# Designing a nanobody against a bacterial nuclease domain

The target is a bacterial MobA/VirD2-like nuclease domain-containing protein.

Target sequence: MKGMNRIKRGTGFRGALDYVFGRDAAHKDEPGELIGGNMSGTDVRQLSREFAAVRALRPDIGKPVWHNSLRLPAGETLPPERWKTLCDDYMQRMGFTPDHPRCYVMHNDAQGQHIHVLASRVSATGAV

Starting nanobody: QVQLQESGGGLVQPGGSLTLSCAASGYTSSINYSGWFRQAPGKENEGVAAINTRDRSTTYADSVKGRFTISRDNAKDTVYLRMNSLKPEDTAIYYCASVRLSRSRGKIPVYWGQGTQVTVSS

Predicted starting complex, target first:
């Protein structure tokens, strides 16, 4: 598993969602598949609104977006259900509670299978 | 199920005031936070103000501190945003949202209103 130390923080959920779902040039040839998380939305628009609602509990937080990309070695794959379990466990180990919004978006490319874990540093309780 | 309905938007001159209301109905006893958001054309949703429904603590975006006040009427399950000293930059669709805590192993429930337009123009 690669990418555990490639955590990024950002300011806007819509832009981050566009990126992880492959709506920008970096992902144009392999669109992402939503495979897990704790939000109800199924696309960028719905998810963006849900993340924004929780973010707004702490408008004082400048970089609420947390993003981590995890990659399997070339030629290896996991079924979406296994990825979801692994991502849920990883989020708990990184200190996120069930009340921190998150979604997991899976990609396949020439370098192998990888997943984007996009989360909010602001929880539904307002904690960071 | 929670339903949110905003009211109080409209056209106002710079320097004017408006008060927005967000009435909540349905299963409202478990709402943890309520807040106001705005989206101007071509921009992302911006959190404006939030209030904790249990202890009534509030937070505000820097851009509205000192001008906007969020408050809550427990008896009516209604959250207000009093907006003073309005500027053209405050022009946006204002949305009310409420957030509940995750139920056991469930998804985080987020509820949105339909939005109310605020236009600050001469």
């Amino acid at each position: 598993m690669k990418g555990m130390n490639r955590i990024k923080r950002g300011t806007g959920f819509r832009g981050a969602l566009d990126y992880v779902f492959g709506r920008d040039a970096a992902h144009k040839d392999e669109p992402g598949e939503l495979i897990g998380g704790n939000m109800s939305g199924t696309d960028v628009r719905q998810l963006s609104r849900e993340f924004a609602a929780v973010r707004a509990l702490r408008p004082d937080i400048g970089k609420p977006v947390w993003h981590n990309s995890l990659r399997l070695p070339a030629g290896e794959t996991l079924p979406p259900e296994r990825w979801k379990t692994l991502c849920d466990d990883y989020m708990q180990r990184m200190g996120f509670t069930p009340d921190h919004p998150r979604c997991y978006v899976m990609h396949n490319d020439a370098q192998g299978q990888h997943i984007h874990v996009l989360a909010s540093r602001v929880s539904a309780t307002g904690a960071v | 199920q929670v339903q949110l309905q905003e009211s109080g938007g409209g056209l106002v001159q710079p320097g004017g005031s408006l008060t927005l209301s967000c009435a909540a109905s349905g299963y409202t006893s478990s709402i943890n936070y309520s807040g106001w958001f705005r989206q101007a054309p071509g921009k992302e949703n911006e959190g404006v103000a939030a209030i904790n429904t249990r202890d009534r603590s509030t937070t505000y975006a820097d851009s509205v501190k000192g001008r906007f006040t969020i408050s809550r009427d427990n008896a009516k399950d209604t959250v207000y945003l009093r907006m003073n000293s309005l500027k053209p930059e405050d022009t946006a669709i204002y949305y009310c949202a409420s957030v509940r805590l995750s139920r056991s192993r469930g998804k985080i429930p987020v509820y949105w209103g339909q939005g109310t337009q605020v236009t600050v123009s001469s």

All structures and binding effects here are computed predictions, not laboratory measurements.

## Step 1: Positions 101 and 108

Changing L to I at position 101 and I to V at position 108 is predicted to weaken binding greatly. In the starting binder's CDR3 loop, L101 rests against the target's A124 and T125, while I108 sits among target residues including N38 and P101. The variant has no reliable modelled placement, so neither replacement can be singled out.

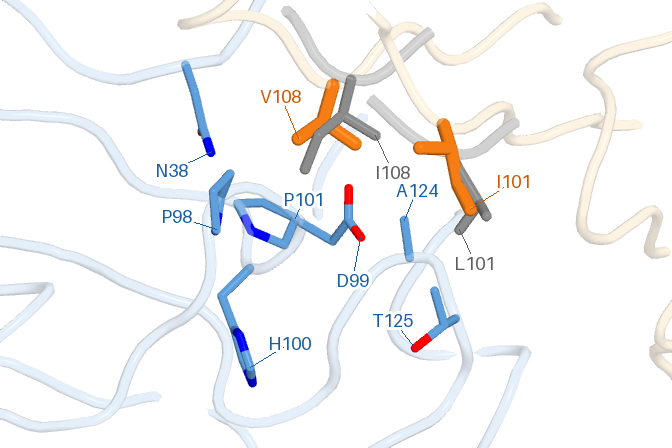
L to I at position 101 and I to V at position 108, with old side chains in gray, new ones in orange and target residues, including N38, P101 and A124, in blue. The close-ups each come from a single predicted structure, whose polar contacts are dashed; only those that persist from model to model count as bonds in the text.

## Step 2: Position 50

Introduced into the template, the best design so far, A to Y at position 50 produces no net change in predicted binding. This CDR2 residue trades contact with target L57 for neighboring A56, apparently an even exchange. The starting design remains the template.

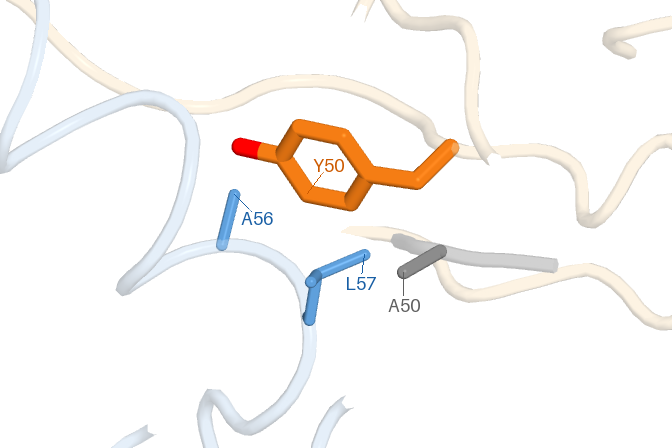
A to Y at position 50, with target A56 and L57.

## Step 3: Positions 33 and 99

After Y to A at position 33 and V to I at position 99, the binder is predicted to hold the target far more tightly than the template does. Both replacements carry forward.

In CDR1, A33 keeps the tyrosine's contact with target L57 but gives up T125. In CDR3, V99 touched target A53 and A124, whereas I99 lies along A53, V54 and L57, a hydrophobic patch on a target helix. The longer side chain plausibly fits that patch better, though removing the bulky tyrosine may also matter.

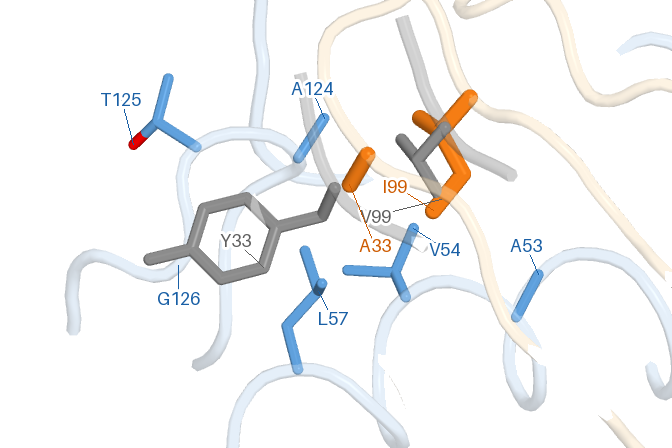
Y to A at position 33 and V to I at position 99, with target A53, V54, L57 and T125.

## Step 4: Positions 101 and 108

Changing L to K at position 101 and I to S at position 108 sharply weakens predicted binding. Leucine lay against target D99, A124 and T125, while lysine only grazes D99. Serine keeps the backbone hydrogen bond to target N38 but loses isoleucine's packing. Lost nonpolar contact is the likely cost.

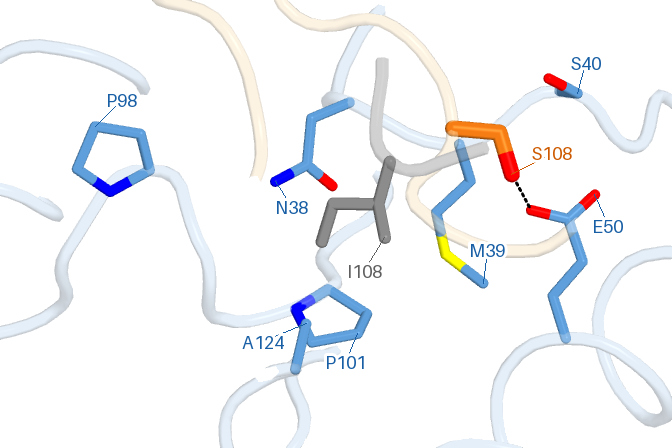
I to S at position 108, with target N38, M39 and P101.

## Step 5: Position 52

Placed in the template, N to L at position 52 produces no net change in computed binding. The CDR2 asparagine donates a hydrogen bond to the backbone of target T125, whereas leucine just brushes L57 and T125. That bond seems dispensable, and the template stays as it is.

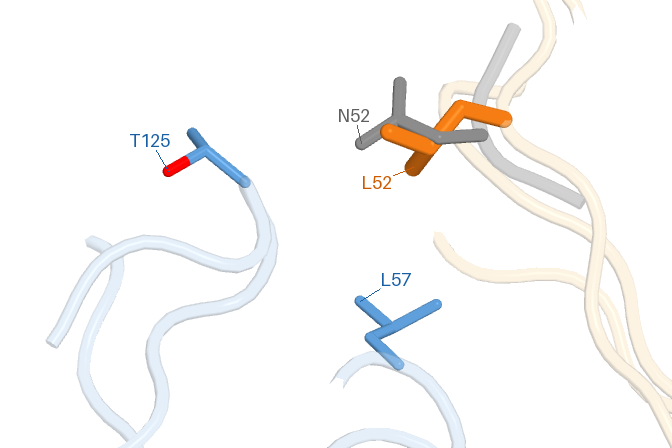
N to L at position 52, with target L57 and T125.

## Step 6: Position 99

After I to Y at position 99, the binder is expected to grip the target far more loosely than the template does. Tyrosine still meets target A53 and L57 and adds a hydrogen bond to the A53 backbone, but it loses V54. A broad, flat ring probably fits this helical patch less well than a branched side chain.

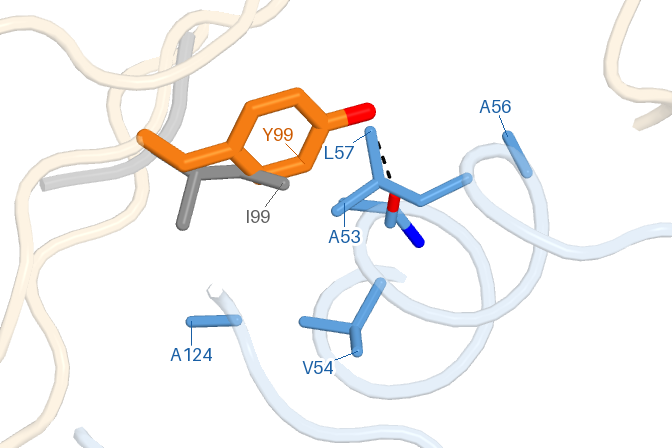
I to Y at position 99, with target A53, V54 and L57.

## Step 7: Positions 32 and 108

Changing N to K at position 32 and I to F at position 108 greatly weakens modelled binding. In CDR1, lysine loses asparagine's hydrogen bond to the backbone of target A124. Phenylalanine reaches further, to target V54 and A124, but binder S102 and K107 lose their hydrogen bonds to the target. The ring may displace its own loop, although either replacement could be responsible.

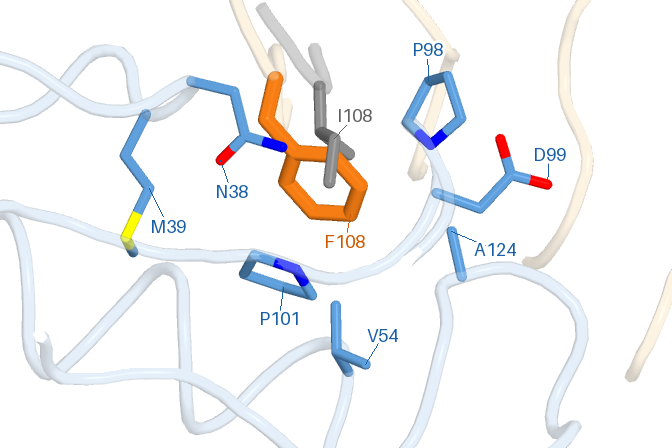
I to F at position 108, with target N38, V54, P101 and A124.

## Step 8: Positions 54 and 101

Introduced together, R to Y at position 54 and L to Y at position 101 produce a predicted loss in binding. Binder position 54 gives up only a faint touch on target T125. Y101 shifts toward target P98, keeping D99 but leaving A124 and T125, and binder S102 loses its hydrogen bond. This CDR3 rearrangement looks the likelier cause.

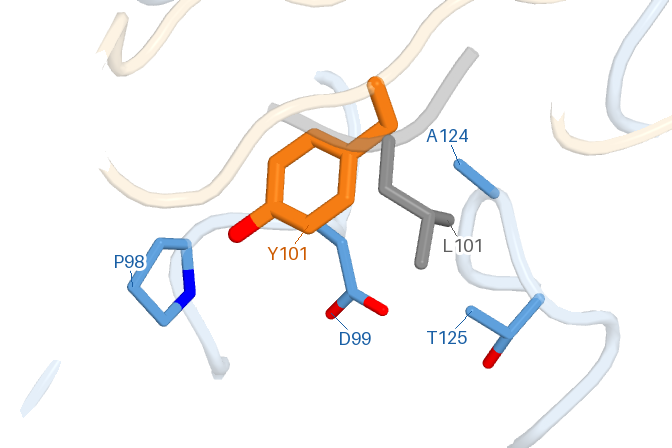
L to Y at position 101, with target P98, D99, A124 and T125.

## Step 9: Positions 102 and 108

After S to R at position 102 and I to Q at position 108, the modelled binder holds on more loosely than the template. Arginine keeps the backbone hydrogen bond to target D99 and adds packing and a salt bridge to target E50. Glutamine, however, leaves isoleucine's site by target N38 and P101 and only skims S40. The arginine's new contacts apparently cannot make up for this.

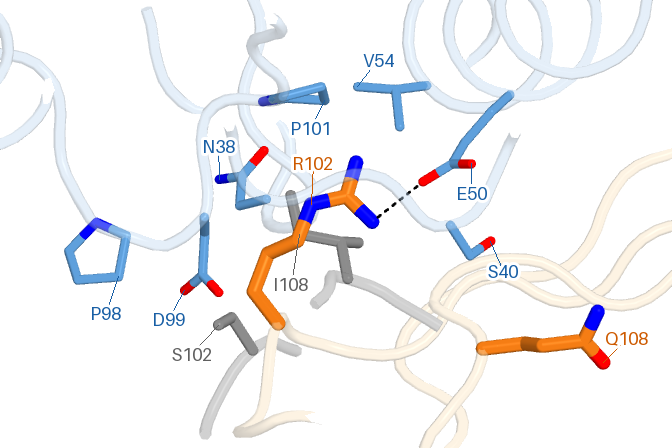
S to R at position 102 and I to Q at position 108, with target N38, S40, E50 and D99.

## Step 10: Position 99

I to E at position 99 is predicted to weaken binding severely. The variant cannot be placed reliably on the target, so its contacts are unknown. Isoleucine covered target A53, V54 and L57, and burying a carboxylate against that nonpolar surface is probably costly.

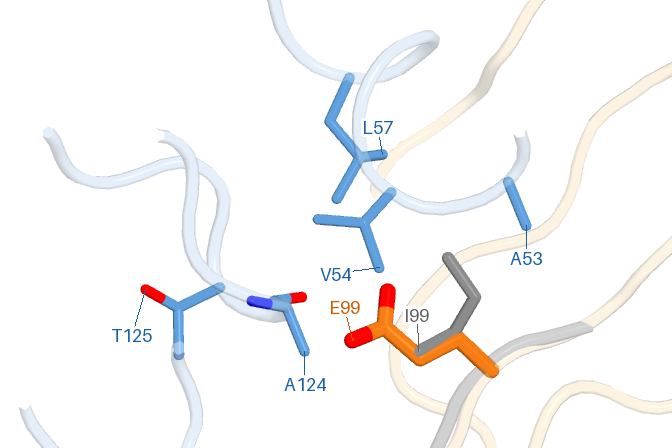
I to E at position 99, with the variant overlaid on the template's pose near target A53, V54 and L57.

## Step 11: Positions 33 and 102

Added to the template, A to M at position 33 and S to D at position 102 produce no net change in predicted binding. Methionine touches target L57 just as alanine did. D102 loses serine's backbone hydrogen bond to target D99, but binder R103 forms a salt bridge there, perhaps compensating. Neither replacement is kept.

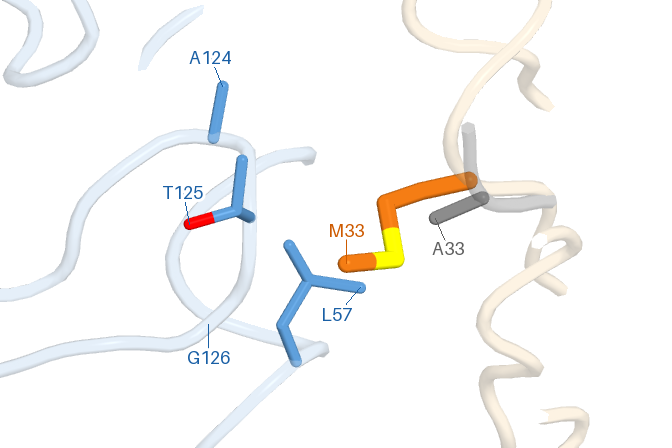
A to M at position 33, with target L57, A124 and T125.

## Step 12: Positions 57 and 101

After S to R at position 57 and L to I at position 101, the binder is expected to hold on more tightly than the template does. Both replacements are kept.

Binder position 57 makes no stable target contact before or after. I101 retains target D99 and A124 but releases T125. Nearby, binder R103 forms a salt bridge with target D99 as binder S102 loses its hydrogen bond, and binder I108 and V110 gain packing. CDR3 may be better seated, though neither replacement is isolated. The result also casts suspicion on the valine at position 108 in step 1, albeit in a different background.

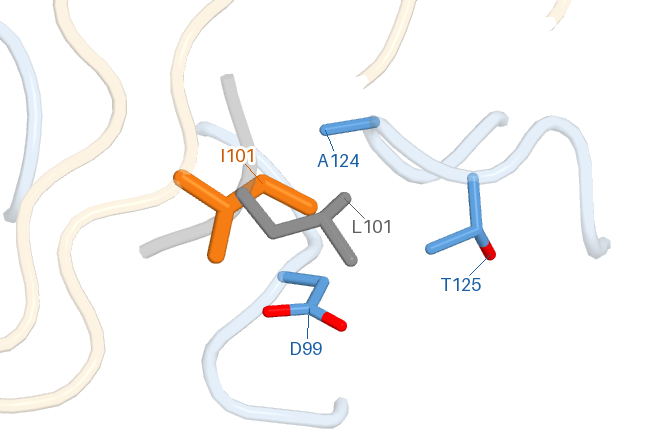
L to I at position 101, with target D99, A124 and T125.

## Step 13: Positions 103 and 108

Changing R to L at position 103 and I to T at position 108 greatly weakens computed binding. Threonine loses the backbone hydrogen bond to target N38 and only grazes S40 and E50. Leucine takes over isoleucine's packing partners, target N38, D99, P101 and A124, but cannot supply arginine's salt bridge. Filling this site from another position seems a poor substitute.

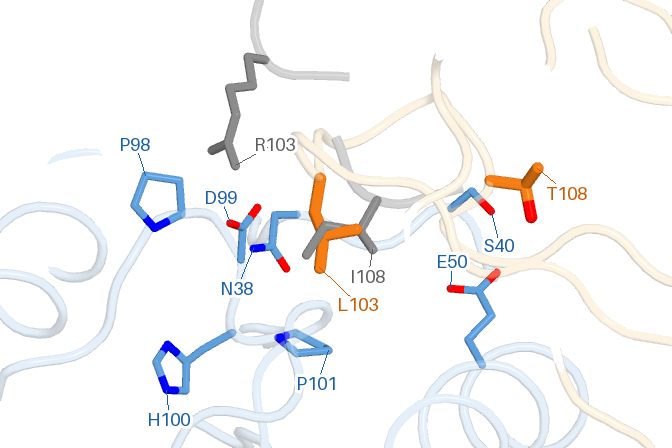
R to L at position 103 and I to T at position 108, with the old binder overlaid on the new pose near target N38, D99 and P101.

## Step 14: Position 109

Introduced into the template, P to Y at position 109 produces a predicted gain in binding and carries forward. Both residues only brush target S40, so their own contacts do not explain the gain. Binder I108 now touches target M39, which hints that removing the rigid proline lets the loop settle.

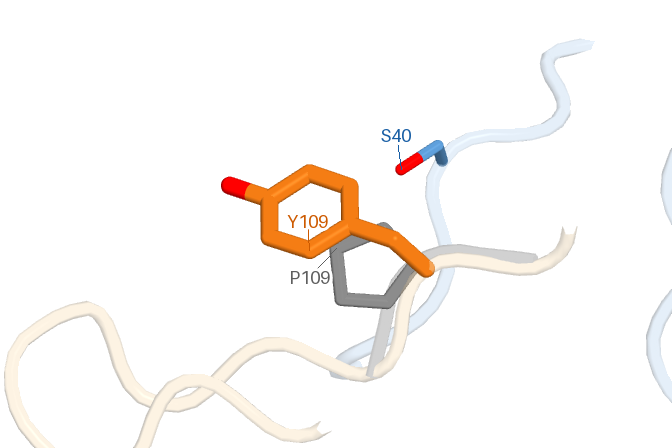
P to Y at position 109, with target S40.

## Step 15: Positions 107 and 110

After K to L at position 107 and V to L at position 110, the predicted hold is looser than the template's. L107 still lies against target N38 but lacks lysine's hydrogen bond to the M39 backbone. L110 meets target E50 and A53, as valine did. The missing bond is a plausible cause, though extra bulk at position 110 could contribute.

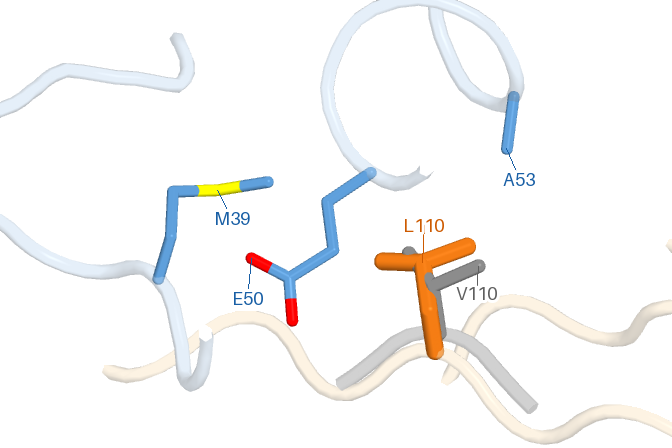
V to L at position 110, with target M39, E50 and A53.

## Step 16: Positions 101 and 106

Changing I to D at position 101 and G to P at position 106 weakens predicted binding. Where isoleucine rested against target D99 and A124, aspartate brings a like charge close to D99. Binder R103 loses its salt bridge and K107 its hydrogen bond. Repulsion is a likely factor, but proline, which like glycine hardly meets target N38, may also strain the loop.

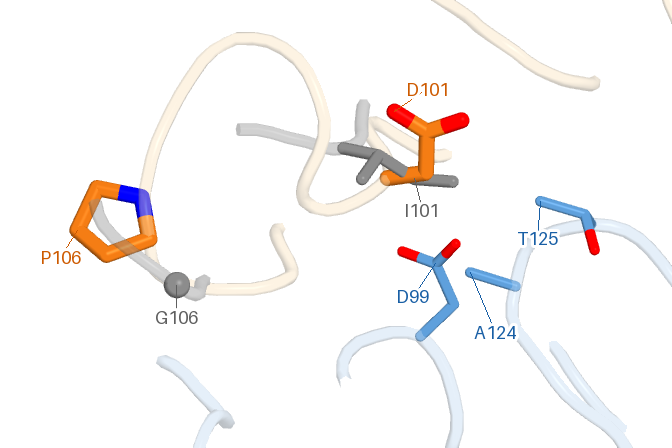
I to D at position 101 and G to P at position 106, with target D99, A124 and T125.

## Step 17: Positions 52 and 106

Placed in the template, N to W at position 52 and G to M at position 106 produce no net change in modelled binding. Both old residues only skim the target. Tryptophan covers target L57 and T125 and hydrogen bonds to the T125 backbone, while methionine reaches target P98. Binder I108 loses its packing against target N38, possibly offsetting these additions. Neither replacement is kept.

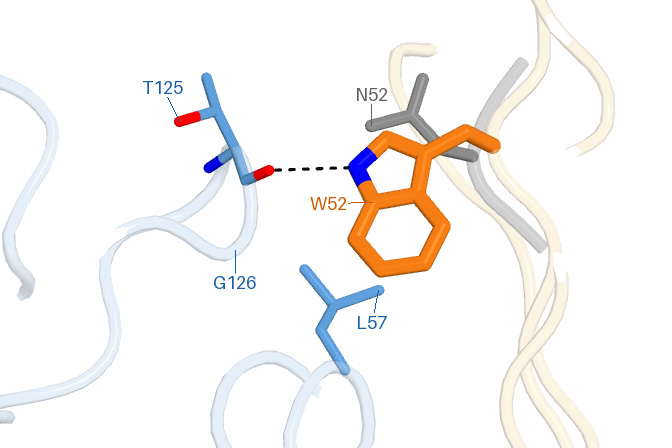
N to W at position 52, with target L57, T125 and G126.

## Step 18: Position 52

After N to L at position 52, the binder is predicted to hold on about as tightly as the template does. A faint contact with target T125 gives way to packing against L57. As in step 5, the position seems tolerant, and asparagine stays.

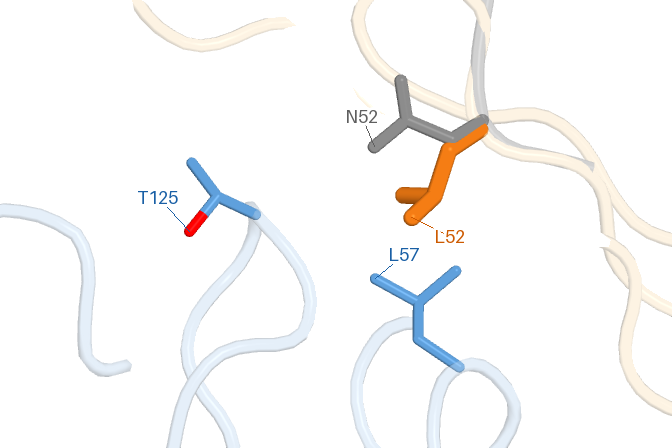
N to L at position 52, beside target L57 and T125.

## The final design

The best design comes from step 14 and is predicted to bind far more strongly than the start. It carries Y to A at position 33, S to R at position 57, V to I at position 99, L to I at position 101 and P to Y at position 109.

Final sequence: QVQLQESGGGLVQPGGSLTLSCAASGYTSSINASGWFRQAPGKENEGVAAINTRDRRTTYADSVKGRFTISRDNAKDTVYLRMNSLKPEDTAIYYCASIRISRSRGKIYVYWGQGTQVTVSS

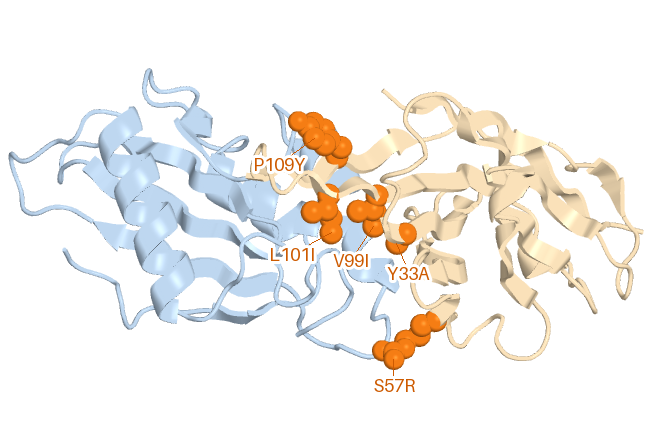
The final complex, with the target in pale blue, the binder in pale orange and side chains that differ from the start as orange spheres.

## What this target wants

The predictions favor hydrophobic cover for the target helix around A53, V54 and L57. Isoleucine suits binder position 99, where tyrosine and glutamate each fare much worse. Binder A33, V110 and the framework residues F37 and W112 also lie against this helix.

Against the target's loops, the predictions favor isoleucine at binder position 108, with its backbone bonded to target N38. Every variant with a smaller, polar or aromatic residue there does worse, though each includes a second replacement. Binder position 101 appears to prefer an aliphatic side chain to a charged or aromatic one, with the same caveat.

Around this core, the favored design has tyrosine in place of proline at position 109, hydrogen bonds from N32 and K107 to the target backbone, and a salt bridge from R103 to target D99. Extra bulk at binder positions 50 and 52 brings no predicted benefit. Above all, the predictions argue against trading the branched hydrophobic side chains of CDR3 for rings or charges, even when new contacts appear.